The target is a VapC family toxin of a type II toxin-antitoxin system, from an unclassified Nostoc.

Target sequence: MSKFQILQIKVFVSAVSVWEIEIKRKKGQLKTPENLLQAIIDTQFSFLSITEHHAVKAASLPKHHKDPFDRLLIAQAILEKMVIITSDTQFLKYGVAVLFATK

Starting minibinder: MYLFIMLFFFLFLLDLLNSDDDDDDDDDEPTKVPADSEVSSLKDRFDRLASAIERLAEENGNIDKDSVKEIKKKLKILYKIFEKFVKEEKN

Every structure and binding outcome here is a computed prediction, not a measurement.

## Mutant 1

With tryptophan in place of Leu17, methionine in place of Ala52 and glutamate in place of Arg55, the predicted effect on binding is unfavorable. In the binder's second helix, Ala52 originally rests against target Leu99, and Arg55 hydrogen-bonds to the backbone of target Phe100. Glutamate cannot donate such a bond, but the mutant has no reliable placement, so the cause stays open. The starting sequence remains the working design.

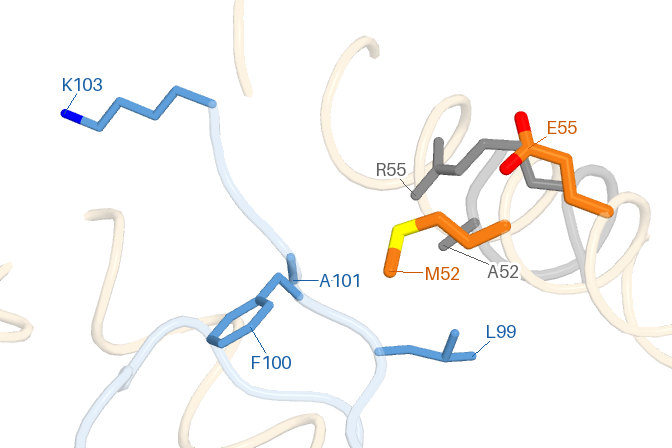
Methionine in place of Ala52 and glutamate in place of Arg55 near target Leu99 and Phe100, with old side chains gray, new ones orange and target residues blue. The close-ups each come from a single predicted structure, whose polar contacts are dashed; the discussion ignores those that don't recur across predictions.

## Mutant 2

The form with glutamine in place of Met1, tyrosine in place of Phe4 and lysine in place of Ile77 is predicted to outperform the working design. Gln1 keeps the backbone bond to target Gln8. Tyr4, on the binder's strand, leaves target Phe12, Met82 and Val83 for Leu7 and the Lys10 backbone. Lys77, in the third helix, still lies against target Thr43 and adds a hydrogen bond to the Asp42 backbone. None can be credited separately, and all three carry forward.

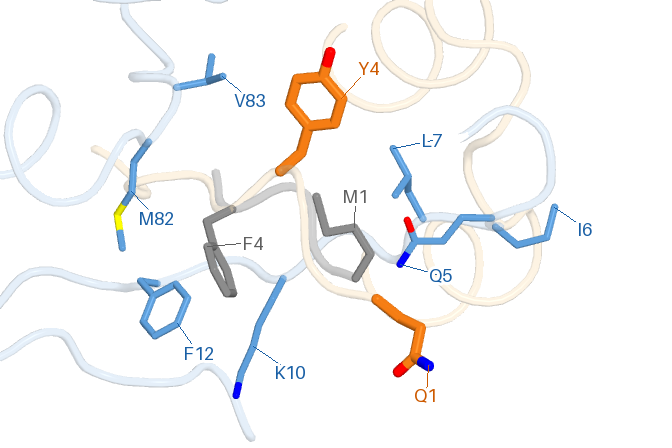
Tyrosine in place of Phe4 and glutamine in place of Met1, with target Leu7, Lys10, Phe12 and Met82.

## Mutant 3

Introducing threonine in place of Leu3, tyrosine in place of Asp64 and tryptophan in place of Lys74 produces a large predicted loss in binding. In the working design, Asp64 pairs its backbone with target Leu7, Lys74 hydrogen-bonds to the backbone of target Gln44, and Leu3 only grazes the surface. Bulky rings may disrupt those bonds, but the modelled complex is too uncertain to tell. The substitutions are dropped.

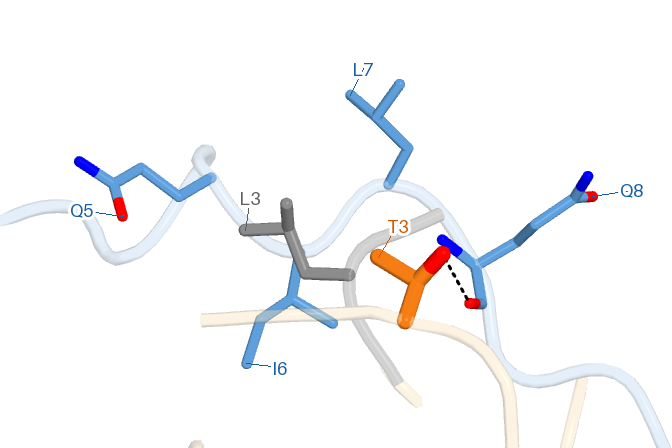
Threonine in place of Leu3, beside target Gln5 through Gln8.

## Mutant 4

My read on tryptophan in place of Phe85 is probably no real difference in predicted affinity. Either ring reaches from the third helix to target Lys31, Thr32 and Pro33, so the larger one finds no new partner. Phe85 stays.

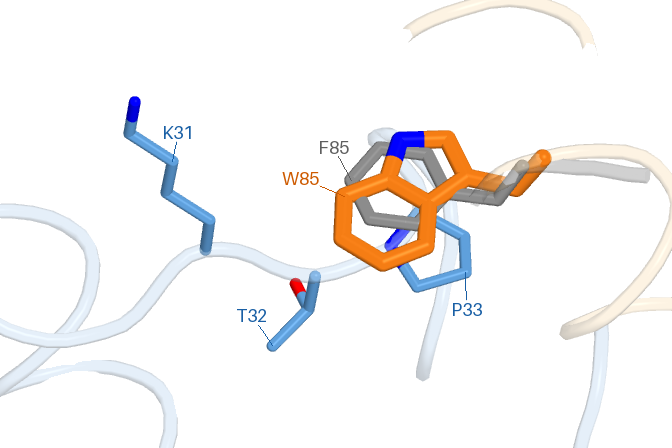
Tryptophan in place of Phe85, with target Lys31, Thr32 and Pro33.

## Mutant 5

For aspartate in place of Phe8, the computed verdict on binding is favorable. This strand position leaves target Val11, Phe12 and Val13, pairs its backbone with target Ile85 and hydrogen-bonds to Thr86. A small polar residue seems to let the strand settle differently, outweighing the like charge of nearby target Asp70. Asp8 joins the working design.

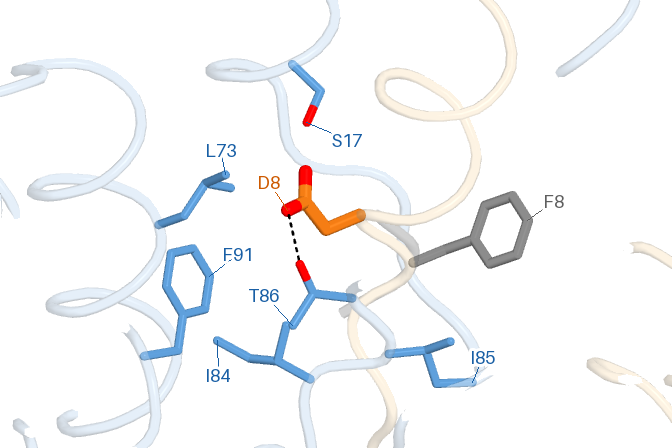
Aspartate in place of Phe8 near target Ile84, Ile85 and Thr86, with the old binder laid onto the new pose.

## Mutant 6

The mutant with phenylalanine in place of Tyr4 and glycine in place of Arg48 is predicted to match the working design. Tyr4 by now sits back against target Lys10, Phe12 and Met82, and phenylalanine does likewise, suggesting that the hydroxyl matters little. Gly48 gives up contact with target Lys103 at no evident net cost. Neither is kept.

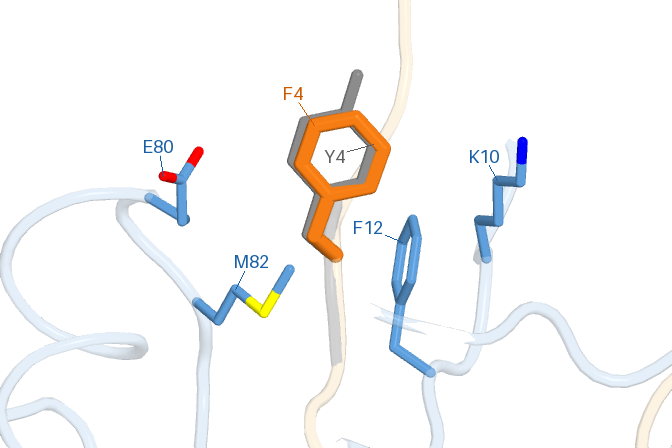
Phenylalanine in place of Tyr4, with target Lys10, Phe12, Glu80 and Met82.

## Mutant 7

Putting arginine in place of Phe10, lysine in place of Arg48 and asparagine in place of Leu56 lowers predicted binding. Phe10, in the first helix, nestles among target Ile21, Leu36 and Ile40. Arginine instead forms salt bridges with target Glu20, Asp67 and Asp70, close to the positive Lys24. These may not repay the lost hydrophobic burial, though Lys48 also loosens contact with target Lys103, and Asn56 sets a polar group against target Leu99. The working design stands.

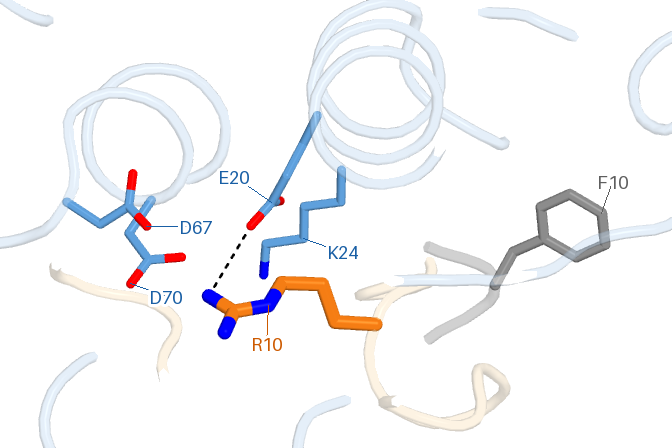
Arginine in place of Phe10 near target Glu20, Lys24, Asp67 and Asp70, with the old binder laid onto the new pose.

## Mutant 8

I read methionine in place of Ile63 as a probable loss in modelled affinity. Both side chains reach from a binder loop to target Leu7 and Ile9, so the contacts don't explain it. The stiffer, branched isoleucine may hold the loop better, and it stays.

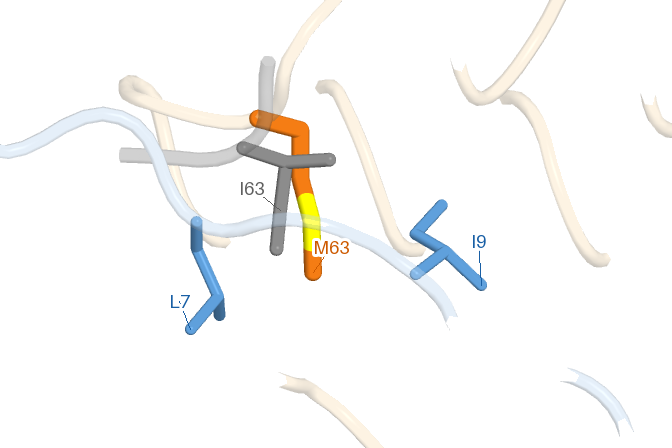
Methionine in place of Ile63, beside target Leu7 and Ile9.

## Mutant 9

With tryptophan in place of Ile5, asparagine in place of Lys77 and methionine in place of Phe82, the binding prediction is strongly unfavorable. Trp5 keeps target Ile9, Val11 and Ile85 and also reaches Val83 and Leu99, but may crowd that hydrophobic patch. Asn77 lets go of target Thr43, and Met82 trades target Leu36 for Pro33. Any of these could contribute, and none is retained.

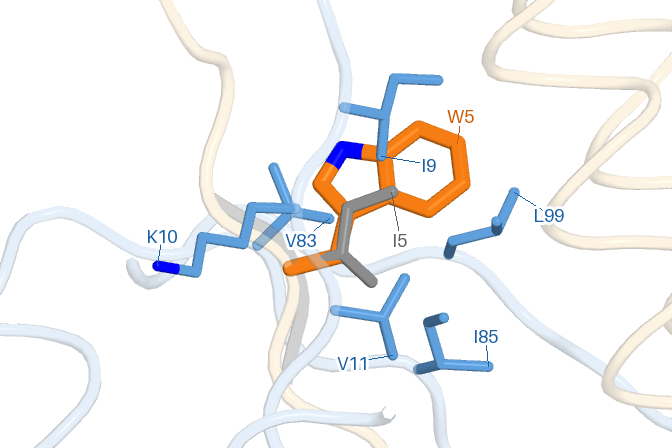
Tryptophan in place of Ile5, among target Ile9, Val11, Val83, Ile85 and Leu99.

## Mutant 10

Now alongside Asp8, tryptophan in place of Phe85 is predicted to perform on a par with the working design. The ring again covers target Lys31 through Pro33, while contacts around the binder's first helix shuffle without apparent benefit. The working design is unchanged.

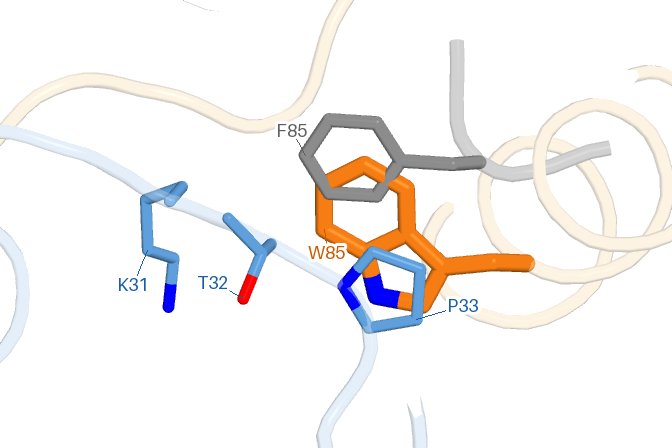
Tryptophan in place of Phe85, beside target Lys31 through Pro33.

## Mutant 11

Together, alanine in place of Leu7, leucine in place of Ile63 and isoleucine in place of Val68 produce a loss in computed binding. Ala7 keeps its backbone bond to target Phe12 but no longer reaches Val11 and Ile85. Leu63 loses target Leu7, and binder position 68 stays peripheral. Thinner hydrophobic packing is a plausible cause, and the set is discarded.

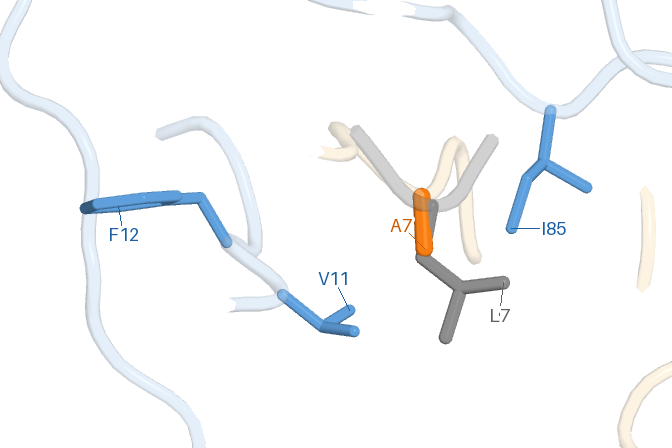
Alanine in place of binder Leu7, with target Val11, Phe12 and Ile85.

## Mutant 12

Leucine in place of Ile5 probably makes no real difference to expected affinity. It preserves the backbone pairing with target Lys10 and Phe12 and fills the same patch, adding target Val83. Either aliphatic shape seems to fit, and Ile5 stays.

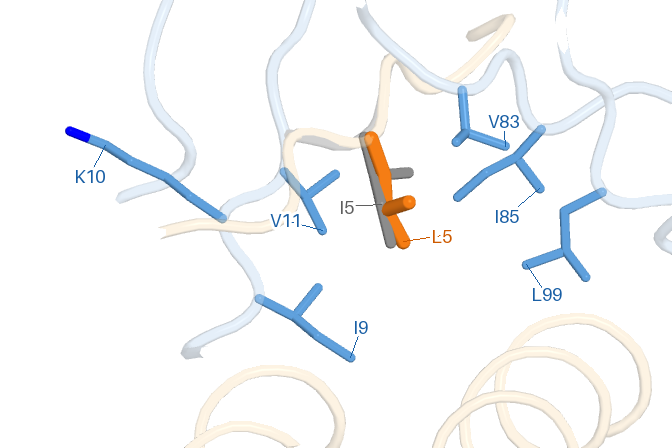
Leucine in place of Ile5, among target Ile9, Val11, Val83 and Ile85.

## Mutant 13

For isoleucine in place of binder Leu7, the predicted effect on binding is neutral. It loses target Ile85 but keeps the Phe12 backbone bond and, unlike alanine, still meets Val11. That much bulk may suffice. The substitution is not adopted.

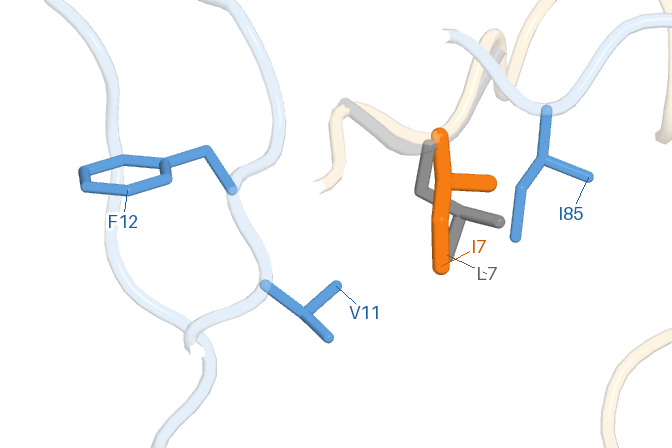
Isoleucine in place of binder Leu7, with target Val11, Phe12 and Ile85.

## Mutant 14

The form with phenylalanine in place of Ile81 and tryptophan in place of Phe85 is predicted to bind better than the working design. Ile81 meets only target Ala39, whereas the broad ring also spreads over Pro33, Asn35 and Leu36. Trp85 keeps the same partners and is neutral alone, which points to Phe81, by itself or in concert with the tryptophan. Both carry forward.

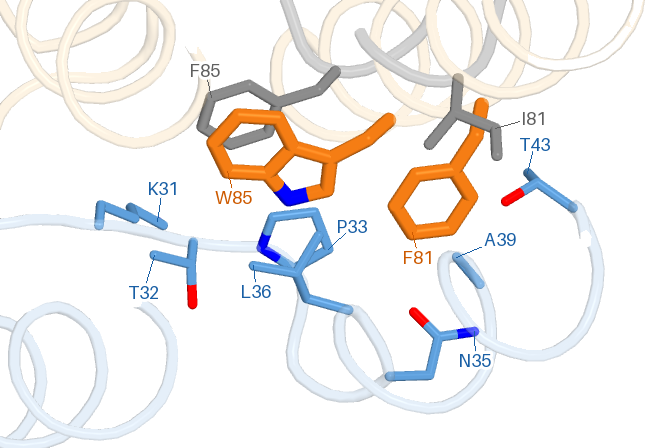
Phenylalanine in place of Ile81 and tryptophan in place of Phe85, with target Lys31, Pro33, Asn35, Leu36 and Ala39.

## Mutant 15

Introducing leucine in place of Ile5, tyrosine in place of binder Phe12 and phenylalanine in place of Leu75 yields a predicted gain in binding. Leu5 adds target Val11 and Val83, Tyr12 settles against target Ser87 where phenylalanine has no stable partner, and Phe75 brings an aromatic ring to the existing contact with target Phe45. Leu5 alone is neutral in an earlier background, so the rings may matter, but neither is tested separately. All three are kept.

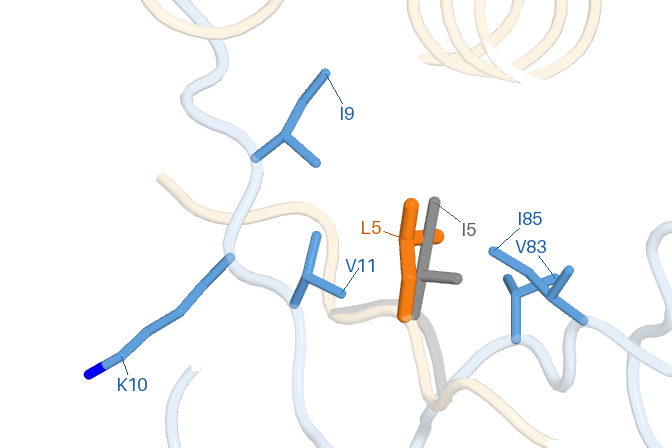
Leucine in place of Ile5, with target Ile9, Lys10, Val11, Val83 and Ile85.

## Mutant 16

My read on glutamine in place of Tyr2, isoleucine in place of Leu49 and alanine in place of Asp64 is probably a loss in predicted affinity. Tyr2 lies along target Gln8 and Lys10, while glutamine merely brushes the surface. Ala64 keeps its backbone bond but loses target Gln8, and Ile49 retains target Ile85 and adds Ala101. Uncovering the target's strand around Gln8 may be the cost. The mutant is set aside.

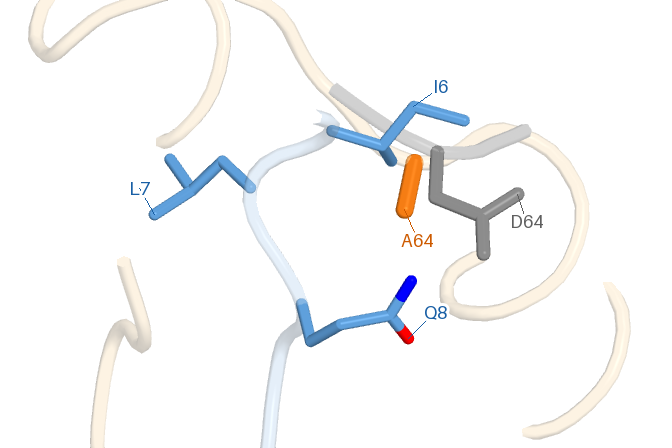
Alanine in place of Asp64, beside target Ile6, Leu7 and Gln8.

## What the target wants

The best design overall is mutant 15, predicted to bind far better than the start. It carries Gln1, Tyr4, Leu5, Asp8, Tyr12, Phe75, Lys77, Phe81 and Trp85.

Final sequence: QYLYLMLDFFLYLLDLLNSDDDDDDDDDEPTKVPADSEVSSLKDRFDRLASAIERLAEENGNIDKDSVKEIKKKFKKLYKFFEKWVKEEKN

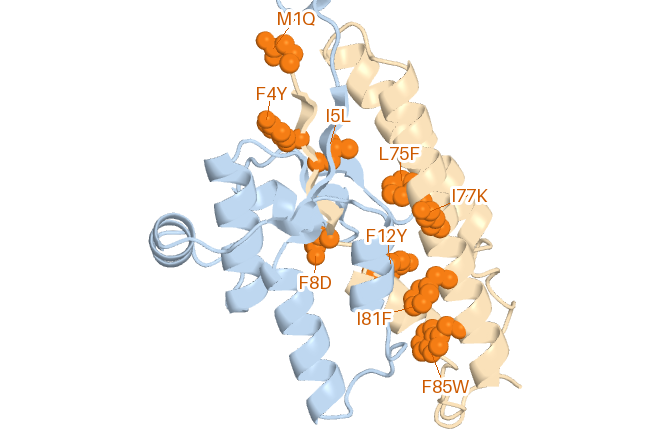
The whole final complex, with the target pale blue, the binder pale orange and side chains that differ from the start as orange spheres.

The predictions favor a binder strand that pairs its backbone with target Gln8, Lys10 and Phe12 on one side and Val83 and Ile85 on the other. Along it they favor aromatics at binder positions 2 and 4, leucine or isoleucine at 5 and 7, and aspartate over phenylalanine at 8, beside target Thr86.

Around the strand, the favored contacts are mostly hydrophobic: binder Phe10 against target Ile40, binder Ile63 against target Ile9, and third-helix aromatics at 75, 81, 82 and 85 covering target Phe45 and the stretch from Lys31 to Ala39. Either tested ring serves at 85.

The predictions argue against methionine at binder position 63. Less certainly, because these substitutions come in groups, they disfavor tryptophan at 5, alanine at 7, arginine at 10, and replacing binder Tyr2, Arg55, Asp64 or Lys74. Added contacts, even salt bridges, do not guarantee better predicted binding.